User: A serine on one helix of a bacterial DUF4325 domain-containing protein is hydrogen-bonded by two loops of a nanobody at once. How do mutations around this site affect the complex?

Target: MNRINIATDFSRTPGARFVDDGPFSGEEFRLSILVPLFRDENDNSKIVIDLDGCAGFPTSFLEEAFGGIARDYGAKRCLDRFIFKSSEDPLLVEEITQYIKDAR

Starting nanobody: QVQLVESGGGLVQPGRSLRLSCAASGYTVGDYAVAWYRQAPGKQRELVASIFLFGRTNYADSVKGRFTISRDNGKNTVYLQMNSLKPEDTAVYYCNVIGLDYWGQGTQVTVSS

A model of the two together, with the target as the first chain:
């Protein structure tokens, strides 16, 4: 099963919205990691997103990453494919889900 | 489907160097976040080094200062330069697109006197 742990695979300290704003941005995460998993329109396999282990997530990071991928590849497809794991902060799942839904 | 082939492993003495190659086919390596992973017998696979879309790199603490990941878009290849090798670096080394659950055979690196 496709699996991304943001803390170990990307950064323990996710940054701002855009690449031009600084390192480990939501844009960098979206383009480098999420887009490749969505590029094959026939691949609807599940993607586990493990949110535990980070020092926190800026709102702008989460919206750019997950709202952004939903704008380009469809909110329904994202909701069907993503399985969020967030034991440290369960409210993040609801927040991210809302960004995906709002991107329609 | 994405195809990545690892090569360059071997048996070396401690303190020596190796360069691993990760040759991509079916896609442009510069469009992906690519990482090297390693797995020693009886251990979980661990991320060693990564290179992101815009060229930023990241390293596991155990290899910082000794290993360098790089990308050559002209050859569609990602490299891992491994200097000052230690017996603890002995493992099968894999390259993959970050997040993808499809793994090749890897390349064996053995560091022993």

Advisor: All structures and effects on binding here come from computation, with no experiment behind them. Numbering is sequential along each chain, not by an antibody scheme. The serine is the target's S32, held by the backbones of binder A33 in CDR1 and L53 in CDR2. CDR3 reaches the target's N-terminus. Each step is compared with the working design, initially the starting nanobody.

User: What does G99A do in CDR3?

Advisor: It is predicted to destabilize the complex. Glycine makes a backbone-to-backbone hydrogen bond with target R3, which alanine trades for packing on target I33 and L37. Binder F52 and R56 gain some packing, but R56 loses its salt bridge to target E28, and binder D101 lets go of target M1. Even a methyl group seems to shift the fit, so G99 stays.

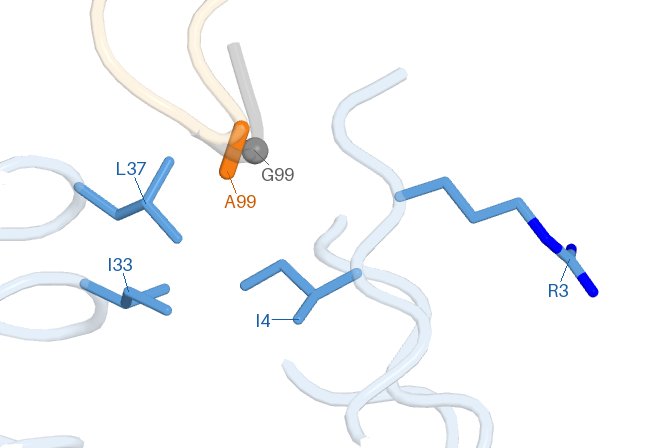
G99A beside target R3, I33 and L37, with the old side chain gray, the new one orange and target residues blue. Here and below, any dashes link polar atoms that lie close in one sampled model; the text follows the consensus of the predictions, so the two can differ.

User: And F52V with I98L?

Advisor: The predicted effect is strongly negative. Binder F52 rests on target F10, and I98 in CDR3 on target D9 and I33, but the variant has no reliable docked position. Shrinking one hydrophobic side chain and rebranching the other may spoil their fit. Neither is kept.

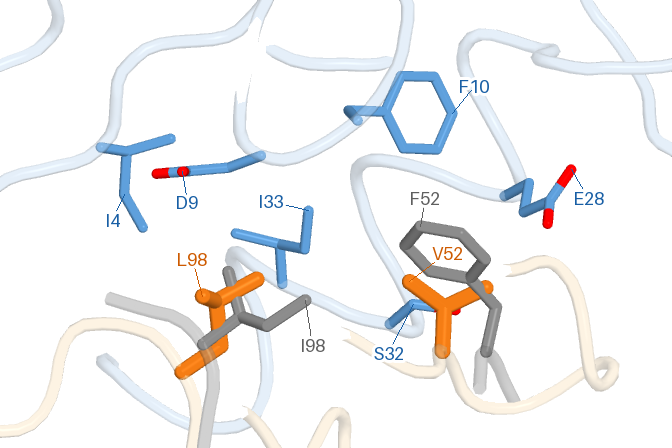
F52V and I98L near target D9, F10 and I33.

User: What about D31R and Y32K in CDR1?

Advisor: Together they are predicted to destabilize the complex greatly. Position 31 only grazes the target either way. K32 still packs on target P36, but replaces tyrosine's hydrogen bond to target R39 with a nearby like charge. Removing an acid while adding two bases near that arginine may be the problem. Both are dropped.

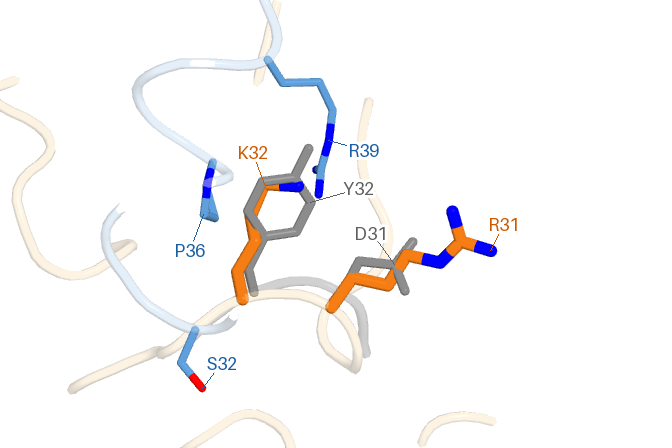
Y32K and D31R near target P36 and R39.

User: How does the set D31Y, F52T, G99E and L100H fare?

Advisor: Its predicted effect is heavily negative, and it is discarded. Binder D31 and L100 hardly touch the target beforehand, whereas F52 packs on target F10 and G99 bonds to target R3. Changes at the latter pair are plausible causes, but no dependable structure of the complex emerges to check.

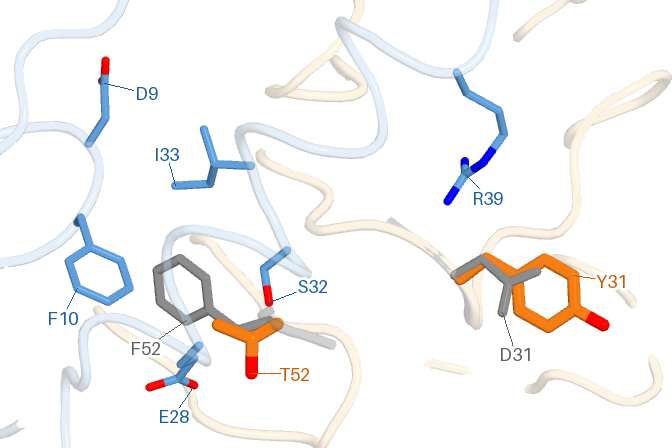
F52T and D31Y, overlaid on the earlier design's pose, near target F10, E28 and R39.

User: What happens with D31G, F52Y, F54I and D101N?

Advisor: They are predicted to destabilize the complex severely, leaving its arrangement uncertain. In the working design, which stands, F54 covers target V19, E28 and L31, and D101 hydrogen-bonds to target M1 and N2. Losing a ring at 54, losing a charge at 101 or bringing a hydroxyl near target F10 could each contribute.

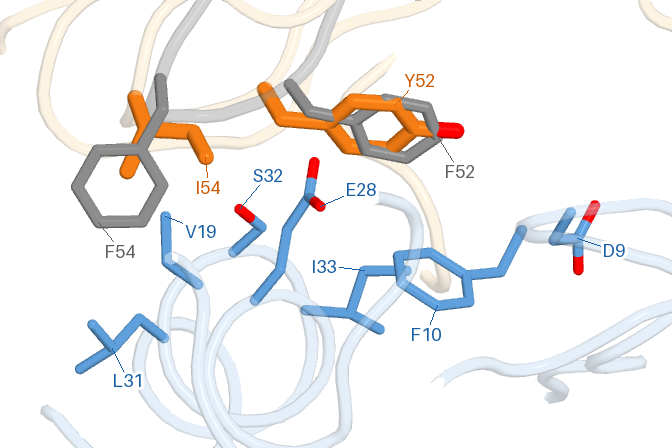
F52Y and F54I near target F10, V19, E28 and L31.

User: And F52L with L53V in CDR2?

Advisor: This pair is predicted to stabilize the complex. L52 keeps the packing on target F10. V53 retains both packing and a backbone hydrogen bond with target S32, while giving up leucine's contact with target L31. Both positions remain hydrophobic, but the contacts do not explain the gain. The pair enters the working design.

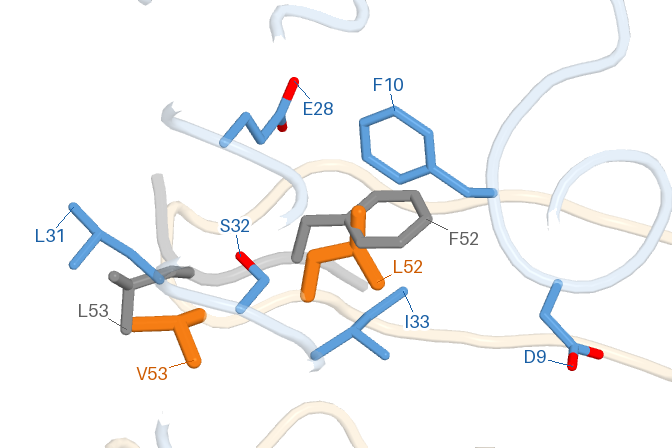
F52L and L53V near target F10, L31 and S32.

User: What follows from D31F, R56I, G99I and L100M?

Advisor: A large negative effect is predicted, with no trustworthy binding mode. Binder R56 lies on target P23 and F24 and forms a salt bridge with target E28, which isoleucine cannot do. A branched residue at 99 may also disturb the bond to target R3, next to where binder L100 now touches target L37. None is adopted.

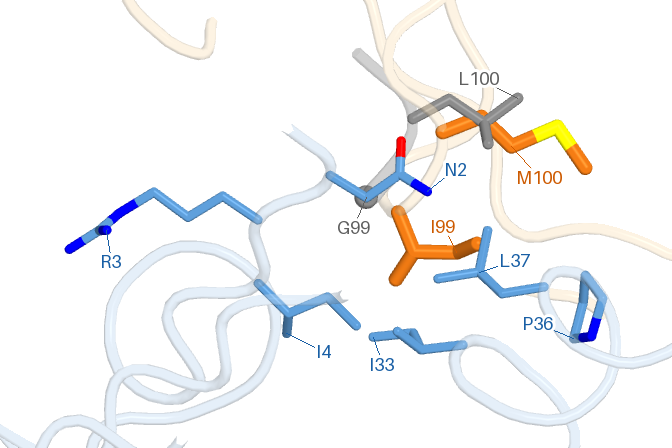
G99I and L100M, superimposed on the earlier design's pose, near target R3, I33 and L37.

User: What about A33G alone?

Advisor: The predicted effect is positive. In the working design, A33 only packs on target S32, without the backbone-to-backbone hydrogen bond seen at the start. Glycine restores that bond. Binder L52 also gains packing on target E28 and S32, and R56 on E28. Removing the methyl probably lets the loops settle closer to the helix, and G33 is carried forward.

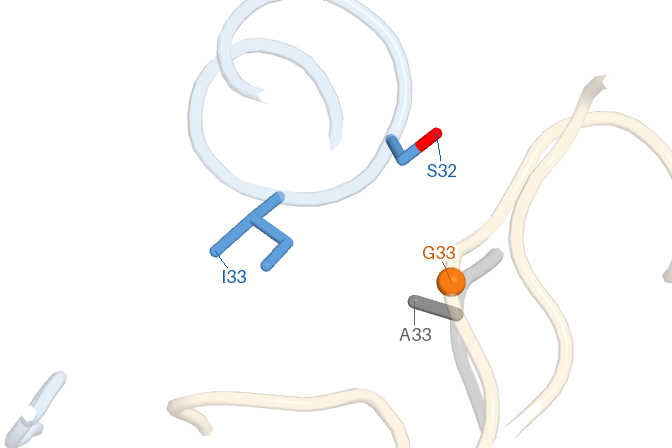
A33G beside target S32 and I33.

User: And G33N at the same position?

Advisor: Asparagine is predicted to destabilize the complex sharply. Glycine's bond to target S32 gives way to a model with no convincing placement. Since glycine also outperforms alanine, this spot likely has little room for a side chain. G33 remains.

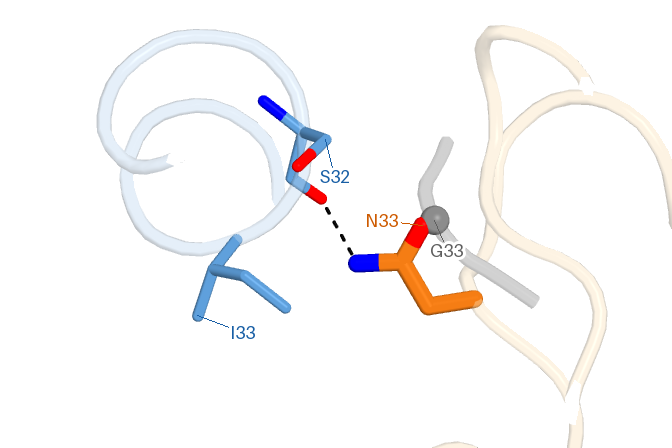
G33N beside target S32 and I33.

User: How about L52N with G99F?

Advisor: The predicted effect is very negative, so both are set aside. Binder L52 packs on target F10, E28 and S32, and G99 pairs with target R3. The variant cannot be placed with confidence. A polar amide may suit the first site poorly, and a ring may crowd the second.

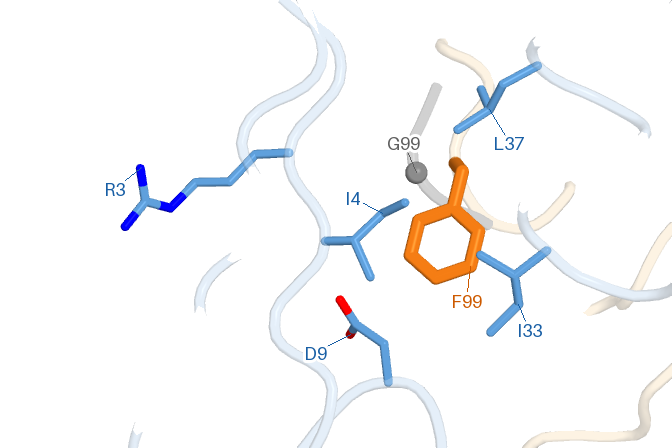
G99F near target R3, I33 and L37.

User: What do Y32L, F54Q, L100I and D101S do?

Advisor: They are predicted to destabilize the complex markedly, and the docking becomes unreliable. The set removes binder Y32's hydroxyl near target R39, F54's ring against target V19 and L31, and D101's carboxylate near target M1. It also reshapes the side chain on target L37. No single cause can be picked out, and the working design is unchanged.

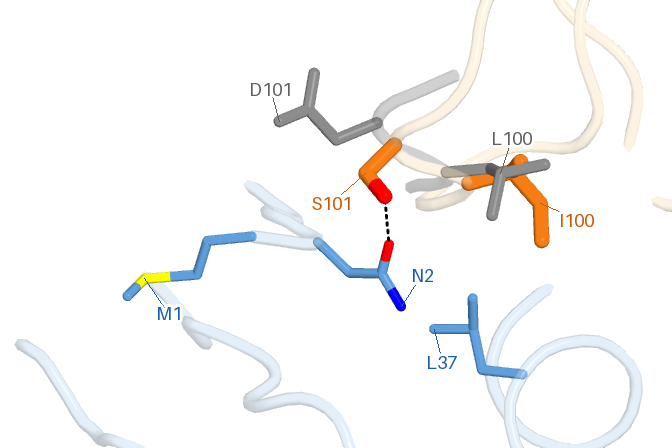
D101S and L100I near target M1, N2 and L37.

User: And D31Q, Y32T, V53Y and D101E?

Advisor: The predicted effect is about neutral. Q31 keeps the backbone bond that D31 now makes to target R39, and T32 stays on target P36 but loses R39. Y53 preserves valine's current contacts with target L31 and S32. E101 keeps its packing and the backbone bond to target N2, but loses the bond to M1, while binder F54 picks up target E27. Bonds made by the binder's backbone survive, which may explain the tolerance. The set is not taken forward.

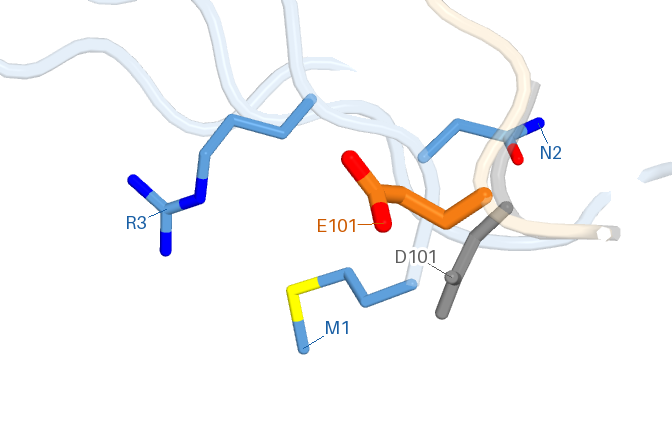
D101E beside target M1, N2 and R3.

User: What comes of Y32W with G99L?

Advisor: A steep negative effect is predicted, without a credible docked structure. Binder Y32 packs on target P36 and R39, and tryptophan may fit there less well. Leucine at 99 could obstruct the backbone pairing with target R3, as alanine appears to. Neither is retained.

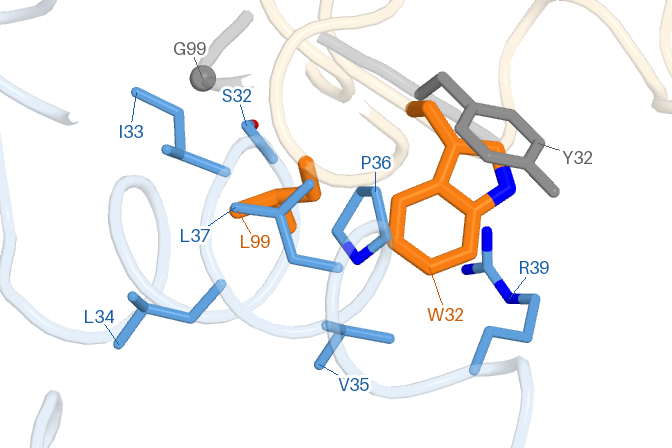
G99L and Y32W, laid onto the earlier design's pose, near target I33, P36, L37 and R39.

User: What about Y32F, L52P, V53I and G99H?

Advisor: These are predicted to destabilize the complex substantially, and no firm pose results. Phenylalanine cannot make tyrosine's hydrogen bond to target R39, proline may distort CDR2 where binder L52 and V53 meet target S32, and histidine adds bulk at 99. Their shares cannot be separated, and all are left out.

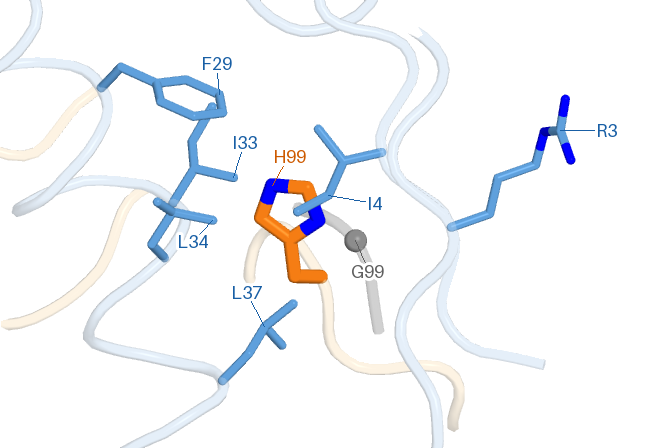
G99H, on the earlier design's pose, near target R3, I33 and L37.

User: And Y32R, V34I, L52F and L100F?

Advisor: The combination is predicted to stabilize the complex and becomes the working design. F52 adds target F24 to leucine's contacts, and F100 covers target P36 as well as L37. Position 34 makes no steady contact either way. R32 keeps P36 but loses the hydrogen bond to target R39 and puts a like charge near it. Meanwhile binder D31 gains a salt bridge to R39, and framework L47 reaches target D9. The wider packing and the bridge may outweigh any repulsion, though no mutation can be credited alone. D31 might also explain the contrast with the Y32K variant, which lacks that acid.

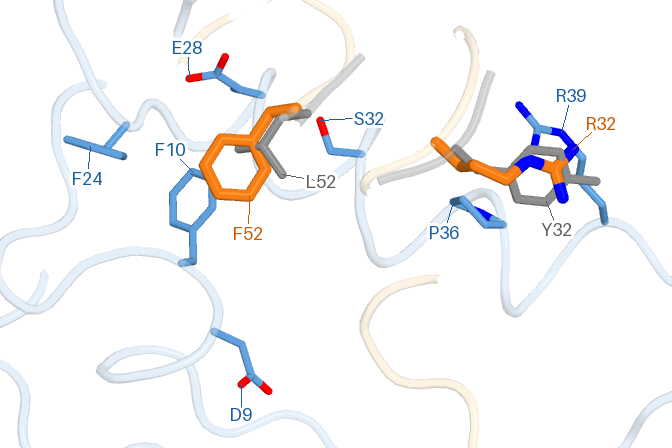
L52F and Y32R near target F10, F24, P36 and R39.

User: What is the effect of R56G with D101R?

Advisor: It is predicted to be strongly negative, with no well-defined complex. Glycine removes the side chain that packs on target P23 and F24 and pairs with target E28. Arginine reverses the charge where binder D101 holds target M1 and N2, possibly meeting repulsion from the N-terminus. Both are rejected.

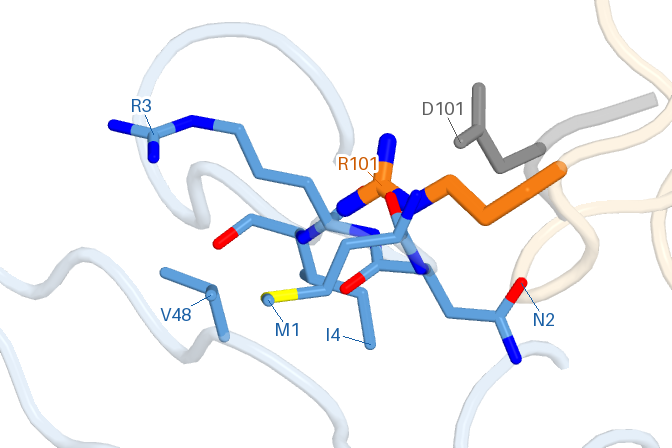
D101R, overlaid on the earlier design's pose, near target M1, N2 and R3.

User: Which design comes out best overall?

Advisor: The one carrying Y32R, A33G, V34I, L53V and L100F, with position 52 back at phenylalanine. It is predicted to bind far better than the start, and its interface is modelled with confidence.

Final nanobody: QVQLVESGGGLVQPGRSLRLSCAASGYTVGDRGIAWYRQAPGKQRELVASIFVFGRTNYADSVKGRFTISRDNGKNTVYLQMNSLKPEDTAVYYCNVIGFDYWGQGTQVTVSS

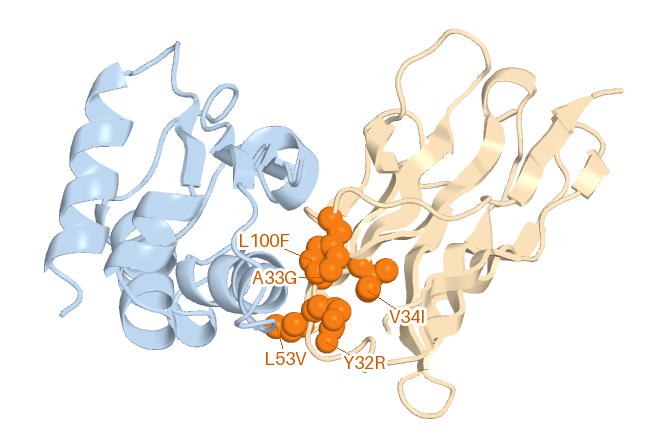
The whole final complex, with the target pale blue, the binder pale orange and side chains that differ from the start as orange spheres.

User: What does this target want from a binder?

Advisor: The predictions favor close backbone contact surrounded by hydrophobic packing. Binder G33 and V53 hydrogen-bond to target S32, and G99 to target R3. Glycine at 33 and 99 has the clearest support, because single mutations test both.

For packing, they favor phenylalanine or leucine at 52 against target F10, F54 on target V19 and L31, I98 on target D9 and I33, and F100 on target P36 and L37. At the edges, binder R56 pairs with target E28, D31 with target R39, and D101 holds target M1 and N2. Positions 32 and 53 appear to accept more varied side chains.

The predictions argue against any side chain at 33 or 99. More tentatively, since these mutations come only in groups, they disfavor small or polar residues at 52, losing the ring at 54 or the arginine at 56, removing the acid at 101, and making both 31 and 32 positive beside target R39.